# Side-chain changes at an antibody interface with a DUF1902 protein

The binder, an antibody Fv, covered a surface of strands, loops and helices on a DUF1902 domain-containing protein from an unclassified *Afifella*. Its heavy chain lay mainly over the strands and an acidic loop, and its light chain reached toward the helices. All structures and effects on binding were computed, and none was measured.

Target: MTESSTHSIEITADWDPEARVWVAVSEDVPGLVVEARSVDTLVAEIEALIPQLLRANGHHSDAPAGIEYHLTAHVRSTLSAAA

Starting Fv: VH: EVQLVQSGAEVKKPGASVKVSCKASGYLSRSYYWYWVRQAPGQGLEWIGEINLKNGKTNFNEKFKSRATLTVDTSTSTAYLELSSLRSEDTAVYYCARGRILRYWGQGTLVTVSS VL: DIQMTQSPSSLSASVGDRVTITCKASQNIGVAVAWFQQKPGKAPKGLIYSAIKLASGVPSRFSGSGSGTDFTLTISSLQPEDFATYYCQQFYSSPWTFGQGTKVEIK

The predicted pose of the binder on its target:
């Protein structure tokens, strides 16, 4: 018996050092891709896109209150030498 | 700088298999998918499939699902496309690409299938 | 599958012209469309993602517009290096599909 719990929207962001942007993607929101130079802009764009993209794939905004997402931002880097 | 370097051109007979490699140099973003796209001579672009580096999950165009295998060797930063039961209509340039918006592309690998 | 229909299939233009290419999705895809440029013998190069966002390093003469089903790529003042084939692509749902391409040729 499958539990009827709401799944959270998981969004991950990684820093692309060549393009010098954060890149955010999600498997929970089809079509979500956001690039931004700052986390503030990233969050603003994510929040603008989620309702639009959910509406497009049949997730109506009839009950828009309480949409939760988790944004996790990762940086991987290597120090070449001590300063 | 990120570069994707693919293996060299291949000539195959119908019914054979081919395995194309794509080695990444430079940074590997955890958010990036590894994609495969092909282009037959004089034709448009056709998505083959993708593999998510984070969890290893694959997703395929149904046209290829029974014949295609995608793998990644993270220790060498190399992705592989294996396509079996080749036919003449599989003659194409095969590209690897990385990033959800396909920001980084390999140079392409020509696979020719002829009897 | 989501079909992406590009028009025109080809066009001729002069340097300095404003060029408009359209792409129609067979269903609502929000803004989940990208545009690519491809020159002969080369891999495609990303220009626009999410319908309107200019990819890093792409000249500002390229722009995109649209949402839902109708999308447009515009080159505001065509340069010699812009003669190429252009593709739209949806990244809304699998299988990811491309338009058939628009070849931009010198007049």
């Amino acid at each position: 018996m499958t539990e009827s719990s709401t799944h959270s929207i998981e969004i991950t962001a990684d820093w692309d050092p060549e393009a010098r942007v954060w890149v955010a993607v999600s498997e929970d929101v089809p079509g979500l891709v956001v690039e931004a130079r700052s986390v503030d802009t990233l969050v603003a764009e994510i929040e603008a896109l989620i309702p639009q993209l959910l509406r497009a794939n049949g997730h109506h905004s009839d009950a828009p209150a309480g949409i939760e997402y988790h944004l996790t931002a990762h940086v991987r880097s290597t120090l070449s030498a001590a300063a | 700088e990120v570069q994707l370097v693919q293996s060299g051109a291949e000539v195959k007979k119908p019914g054979a298999s081919v395995k194309v490699s794509c080695k990444a140099s430079g940074y590997l973003s955890r958010s990036y998918y590894w994609y495969w796209v092909r282009q037959a001579p004089g034709q448009g672009l056709e998505w083959i499939g993708e593999i998510n580096l984070k969890n290893g999950k694959t997703n395929f165009n149904e046209k290829f699902k029974s014949r295609a295998t995608l793998t990644v060797d993270t220790s060498t930063s190399t992705a592989y496309l294996e396509l079996s039961s080749l036919r003449s209509e599989d003659t194409a340039v095969y590209y690897c690409a990385r990033g959800r918006i396909l920001r980084y592309w390999g140079q392409g690998t020509l696979v020719t299938v002829s009897s | 599958d989501i079909q992406m229909t590009q028009s025109p299939s080809s066009l001729s233009a002069s340097v300095g012209d404003r060029v408009t290419i359209t792409c129609k999705a067979s269903q609502n895809i929000g803004v989940a469309v990208a545009w690519f440029q491809q020159k002969p013998g080369k891999a495609p190069k990303g220009l626009i993602y999410s319908a309107i966002k200019l990819a890093s390093g792409v000249p500002s003469r390229f722009s995109g517009s649209g949402s839902g089903t109708d999308f447009t790529l515009t080159i505001s003042s065509l340069q010699p290096e812009d003669f190429a084939t252009y593709y739209c692509q949806q990244f809304y749902s699998s299988p990811w599909t491309f338009g058939q391409g628009t070849k931009v040729e010198i007049k």

Residues were numbered sequentially along each chain, without an antibody numbering scheme. Each mutant was made from the best design so far, termed the template, and compared with it.

## The acidic patch and the first CDR loops

Predicted affinity was maintained following heavy-chain R103Q and light-chain S56I+F91H. Heavy-chain Q103 kept only a hydrogen bond to target E35 where arginine had formed salt bridges with D16 and E35. Light-chain H91 traded packing on target G31 and V33 for a hydrogen bond to the G31 backbone. These polar contacts may have offset the losses.

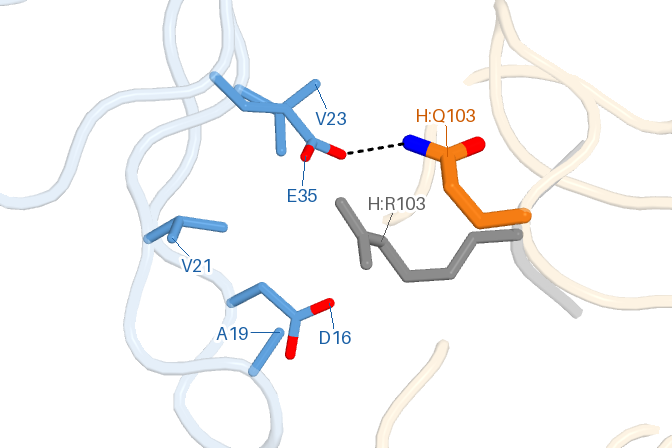
Heavy-chain R103Q near target D16, A19 and E35, with the old side chain in gray, the new one in orange and target residues in blue. Dashes in these pictures mark polar contacts in a single prediction; the text counts only contacts that most of the models share.

Heavy-chain R30E+S31R with light-chain G30S improved predicted affinity and became the template. Heavy-chain position 30 lost its packing on target H74 but no longer set a positive charge near R76, while R31 only grazed D14 and H74. Light-chain S30 hydrogen-bonded to target Q52 and packed on L53. Either relieved repulsion or this new helix contact could have contributed.

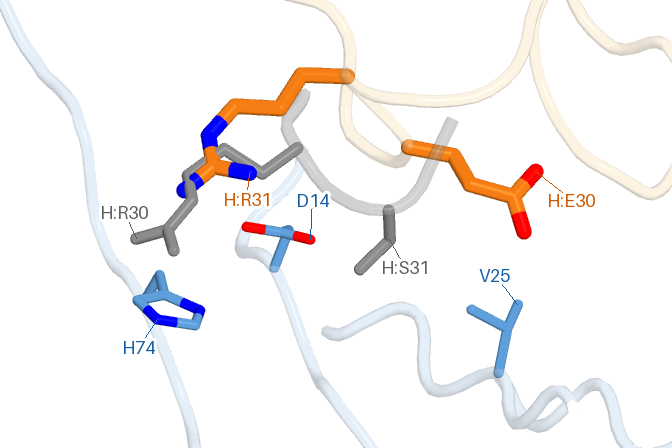
Heavy-chain R30E+S31R near target D14, V25 and H74, with the old binder superimposed on the new pose.

With heavy-chain I101H and light-chain S50F+S56L, the modelled complex seemed far more loosely bound. In the template, heavy-chain I101 packed on target V33 and light-chain S50 hydrogen-bonded to its backbone. The mutant could not be placed reliably, so polarity or crowding around V33 remained only possible causes.

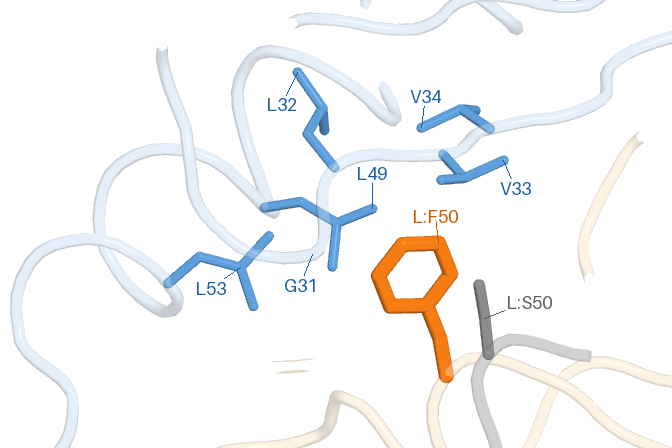
Light-chain S50F near target G31, L32, V33 and V34.

## The helical edge and CDR-H1

Light-chain Y92M matched the template in predicted affinity. Tyrosine had packed on target P30, L53, A56 and N57 and hydrogen-bonded to N57 and the L53 backbone, whereas methionine retained only the P30 packing. The tyrosine's wider network therefore appeared dispensable.

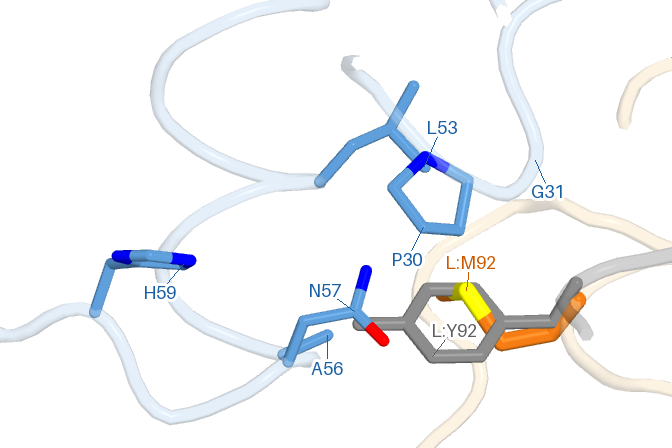
Light-chain Y92M near target P30, L53, A56 and N57.

Predicted affinity decreased following heavy-chain Y33K+G99D and light-chain S30G. Heavy-chain K33 turned a hydrogen bond with target E27 into a salt bridge, but D99 brought a negative charge close to E35. Light-chain G30 lacked the hydroxyl that had bonded to target Q52. Repulsion and the lost bond plausibly outweighed the new ion pair.

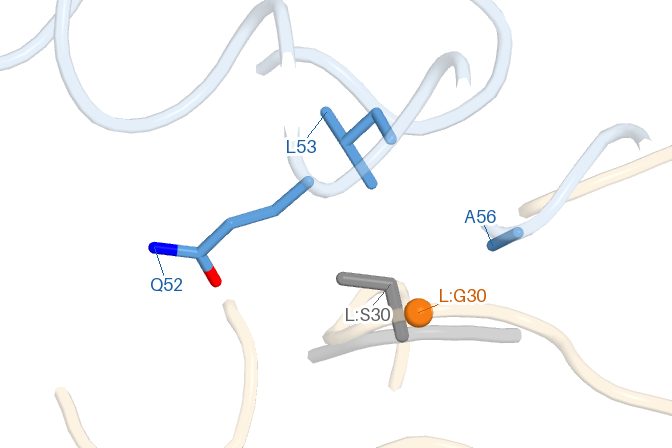
Light-chain S30G near target Q52, L53 and A56.

Heavy-chain S29R+E30Y with light-chain S56W conserved predicted affinity. Heavy-chain R29 made no stable contact, Y30 packed on target R76, and light-chain W56 packed on target E18 and A19. Added aromatic contact at these previously little-used positions brought no net benefit.

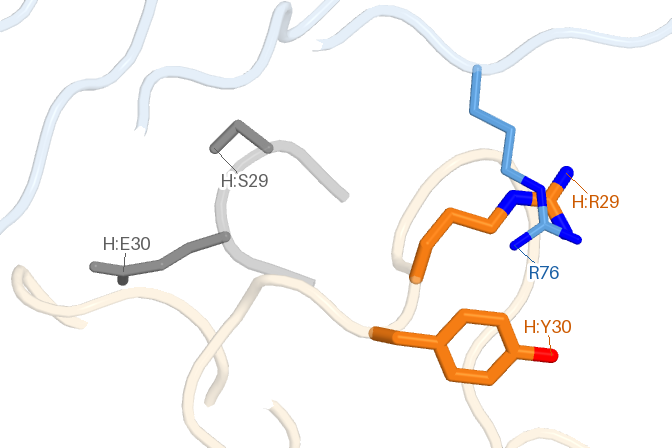
Heavy-chain S29R+E30Y near target R76, with the old binder superimposed on the new pose.

With heavy-chain S29A+E30V and light-chain Y92L, the modelled complex seemed just as tightly bound. Neither new heavy-chain residue held a contact. Light-chain L92 still packed on target A56 and N57 without the tyrosine's hydrogen bonds, again suggesting that modest nonpolar packing sufficed there.

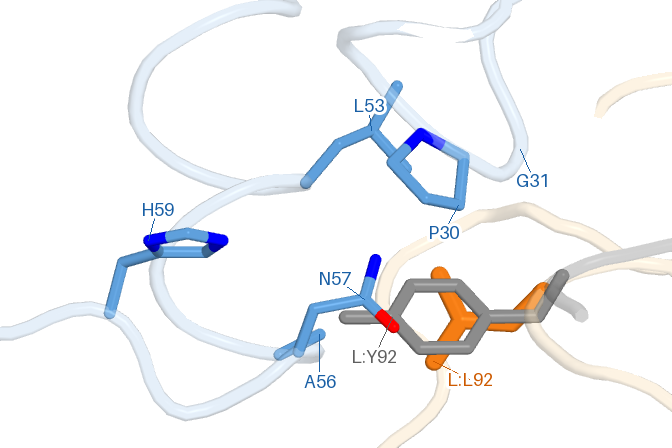
Light-chain Y92L near target P30, A56 and N57.

Heavy-chain Y32W+Y33K with light-chain Y92M outperformed the template in predicted affinity and replaced it. Heavy-chain W32 packed on target D14 and D16, where tyrosine had made no lasting contact, and K33 paired with E27. Light-chain M92 packed on target P30. Since Y92M alone had been neutral, the larger ring and the salt bridge were the likelier contributors, although they were not separated.

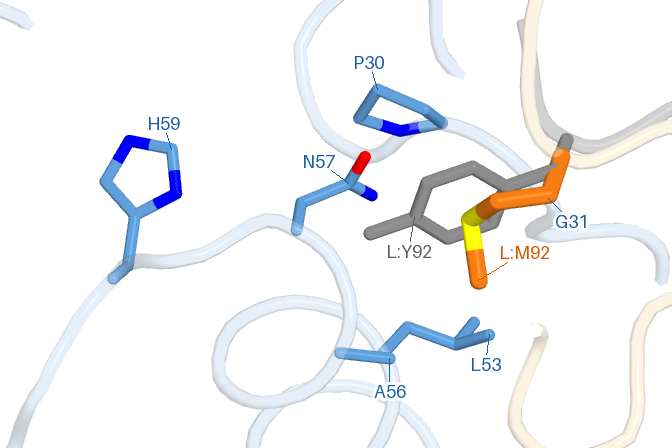
Light-chain Y92M near target P30, G31 and L53.

## The central strands and CDR-L2

Predicted affinity fell sharply following heavy-chain S29N+I101H and light-chain S30L. Heavy-chain N29 preserved the serine's contacts with target D14, but H101 scarcely reached V33. Light-chain L30 packed on target Q52, L53 and A56 without the Q52 hydrogen bond. Both mutants containing I101H had fared much worse, consistent with a need for nonpolar packing on V33.

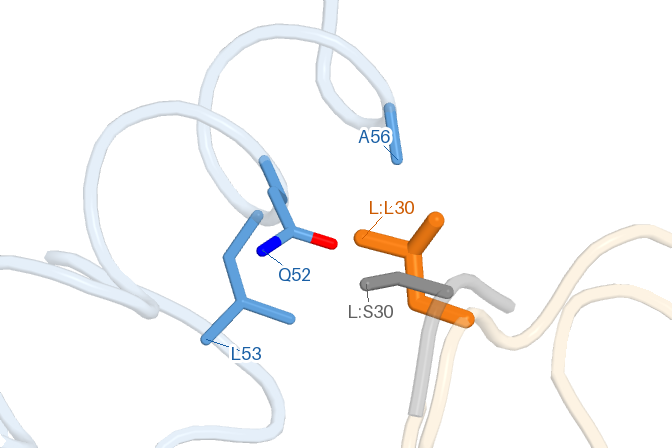
Light-chain S30L near target Q52, L53 and A56.

Introduced alone, the light-chain framework mutation Y49R improved predicted affinity and was carried forward. Arginine kept the tyrosine's packing on target E35 and replaced a backbone hydrogen bond with a salt bridge. Heavy-chain R100 also shifted from target V33 toward V23, gaining a hydrogen bond to T12 and a salt bridge with D14. The benefit may have reflected both the charge pairing and this rearrangement.

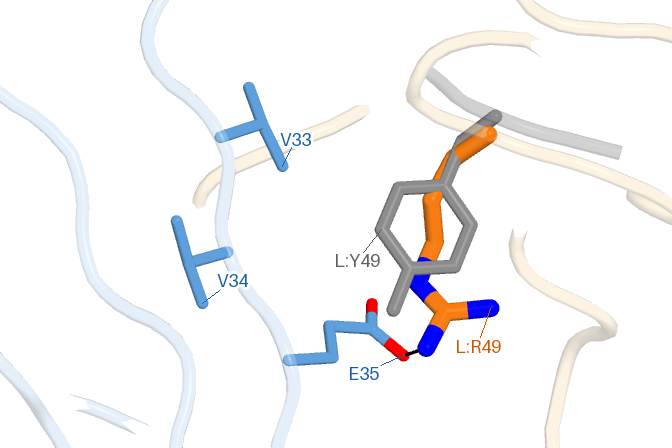
Light-chain Y49R near target V33, V34 and E35.

With light-chain S94L, the modelled complex seemed as tightly bound as before. Neither side chain at this CDR-L3 position engaged the target, and the loss of a hydrogen bond between light-chain S56 and the target A19 backbone had no evident cost.

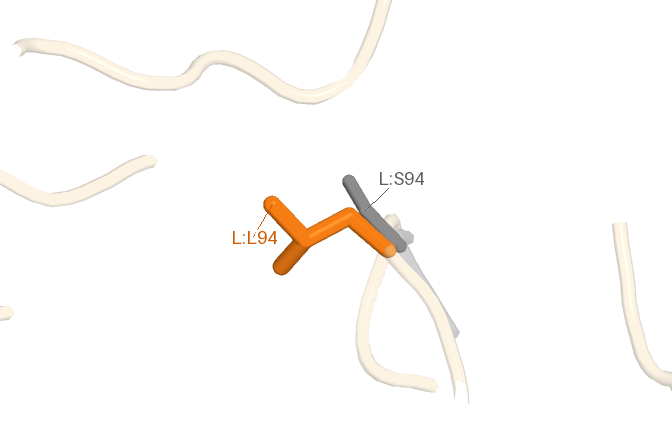
Light-chain S94L, with no target residue close enough to be drawn.

Light-chain I52N+A55L+F91T matched the template in predicted affinity. Light-chain N52 stayed clear of the target and L55 gained packing on target E35, while T91 gave up most of the phenylalanine's contact with G31 and V33. Heavy-chain R100 lost its bonds to target T12 and D14, but heavy-chain W32 gained packing on D14 and V23, perhaps in compensation.

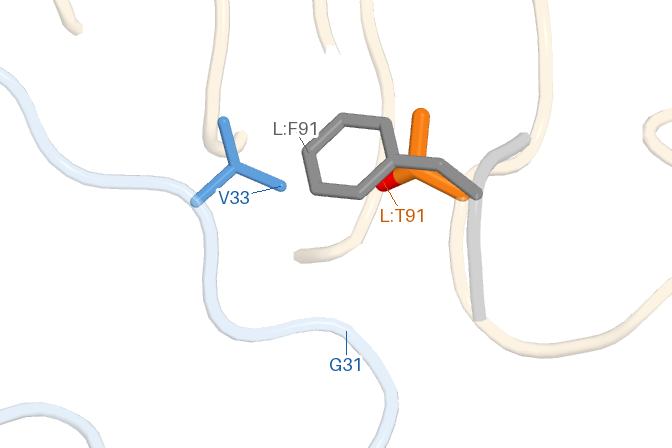
Light-chain F91T near target G31 and V33.

Predicted affinity decreased following heavy-chain R100F. Arginine had lain across target V23 and V25 while bonding to T12 and D14, whereas phenylalanine packed only on V23. This single mutation suggested that the site suited a long, flexible side chain with a charged tip.

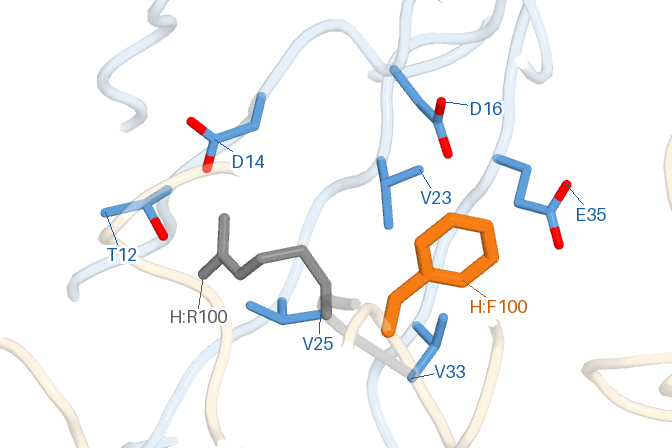
Heavy-chain R100F near target T12, D14, V23 and V25.

Heavy-chain R31Y with light-chain S30G+R49Y severely compromised predicted affinity. Heavy-chain Y31 hydrogen-bonded to target H74 but lost the salt bridge with D14. The light-chain reversions removed the hydrogen bond to target Q52 and the salt bridge with E35. The new aromatic contacts apparently could not replace these polar ones.

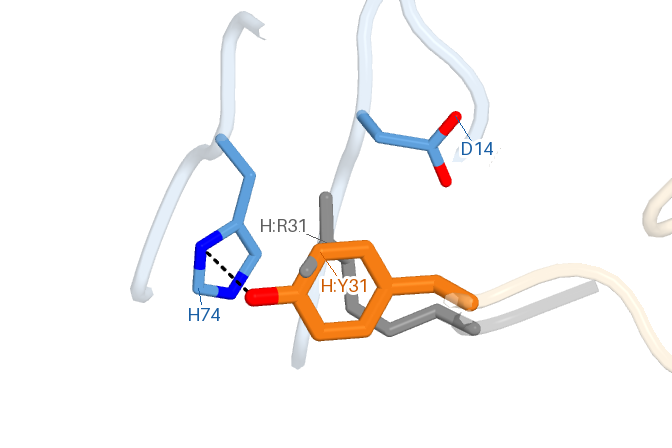
Heavy-chain R31Y near target D14 and H74.

With heavy-chain S29I+K33S and light-chain R49F, the modelled complex seemed equally tightly bound. The salt bridges from heavy-chain K33 to target E27 and from light-chain R49 to E35 disappeared, as did that from heavy-chain R100 to D14. However, heavy-chain I29 packed on target D14 and D16, and light-chain F49 on V33, V34 and E35. Packing thus seemed able to substitute for charge in this combination.

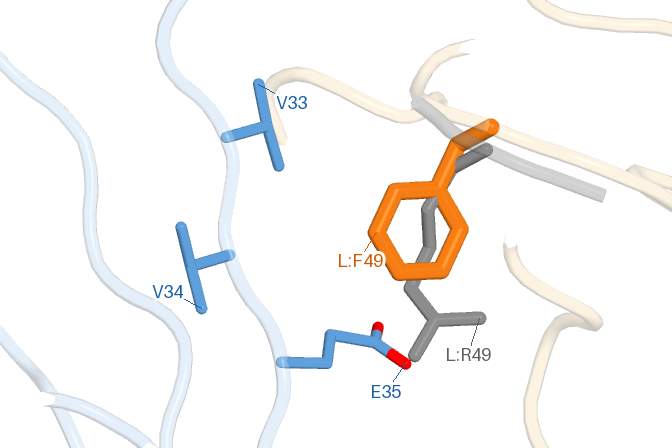
Light-chain R49F near target V33, V34 and E35.

Light-chain I52N alone matched the template in predicted affinity, as expected for a CDR-L2 position where neither residue held a contact with the target.

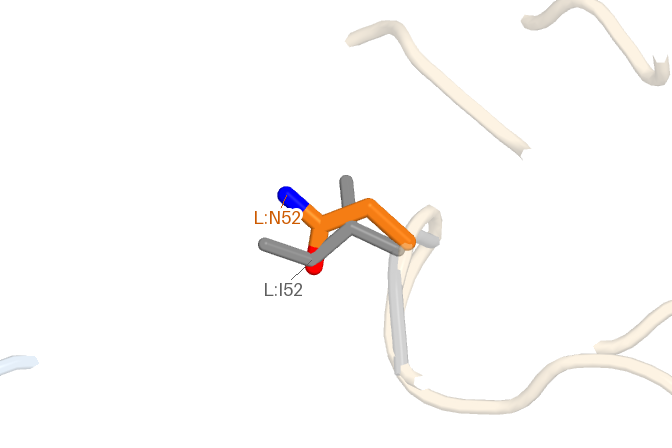
Light-chain I52N, with no target residue near enough to be shown.

## CDR-L1 and the target helix

Predicted affinity dropped steeply following light-chain S30L+A32W+M92V. Light-chain W32 reached beyond target G31 to L32, L49 and L53, but L30 lost the Q52 hydrogen bond and V92 made no stable contact. Light-chain F91 also lost its packing on target G31 and V33, suggesting that the bulky tryptophan had disturbed the fit of its neighbours.

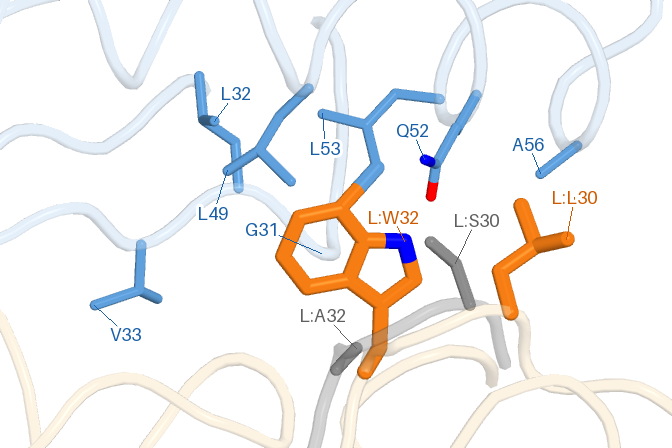
Light-chain S30L+A32W near target G31, L49, Q52 and L53.

Heavy-chain Y104L with light-chain S30D+V31P gave a much poorer predicted affinity. Heavy-chain L104 lost the tyrosine's hydrogen bond to target D16 and its packing on D16 and E18. Light-chain P31 packed on target L49, but D30 only brushed Q52. Contacts were weakened on both sides of the interface, and no single mutation could be held responsible.

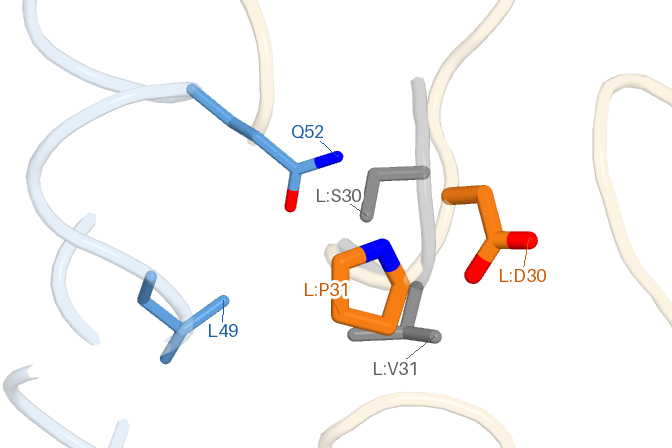
Light-chain S30D+V31P near target L49 and Q52, with the old binder superimposed on the new pose.

## The resulting interface

The best design carried heavy-chain R30E+S31R+Y32W+Y33K and light-chain G30S+Y49R+Y92M. It was predicted to bind far better than the starting Fv, with moderate confidence in the modelled interface.

Final Fv: VH: EVQLVQSGAEVKKPGASVKVSCKASGYLSERWKWYWVRQAPGQGLEWIGEINLKNGKTNFNEKFKSRATLTVDTSTSTAYLELSSLRSEDTAVYYCARGRILRYWGQGTLVTVSS VL: DIQMTQSPSSLSASVGDRVTITCKASQNISVAVAWFQQKPGKAPKGLIRSAIKLASGVPSRFSGSGSGTDFTLTISSLQPEDFATYYCQQFMSSPWTFGQGTKVEIK

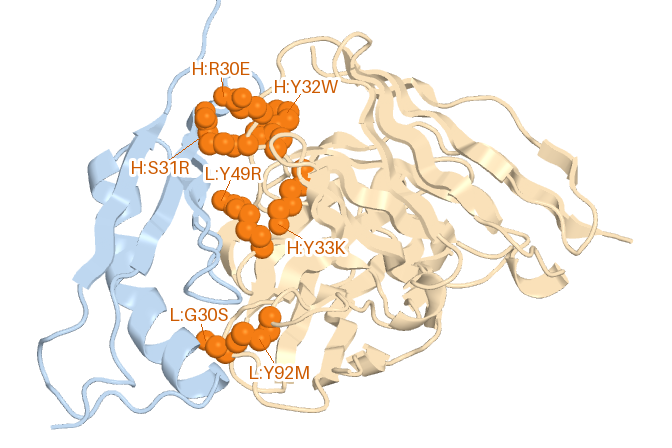
The final complex, with the target in pale blue, the binder in pale orange and side chains that differ from the start as orange spheres.

The predictions favored positive charge facing the target's acidic residues: heavy-chain R31 and R100 at D14, heavy-chain K33 at E27, and light-chain R49 at E35. The evidence was clearest for R100 and R49, each tested by a single mutation, although individual salt bridges, including those of heavy-chain R103, could be lost in some combinations without cost. Aromatic heavy-chain W32 and Y104 covered target D16, and nonpolar heavy-chain I101 packed on V33.

At the helix, the predictions favored the small hydroxyl side chain of light-chain S30 against target Q52. Every mutant that replaced it fared worse, though always alongside other mutations. Light-chain position 92 accepted tyrosine, methionine or leucine, while heavy-chain 29 and 30 and light-chain 52 and 94 were permissive. The predictions argued against phenylalanine at heavy-chain 100 and, less directly, against histidine at heavy-chain 101, leucine at heavy-chain 104, an acidic residue near target E35, and bulky rings at light-chain 32 or 50.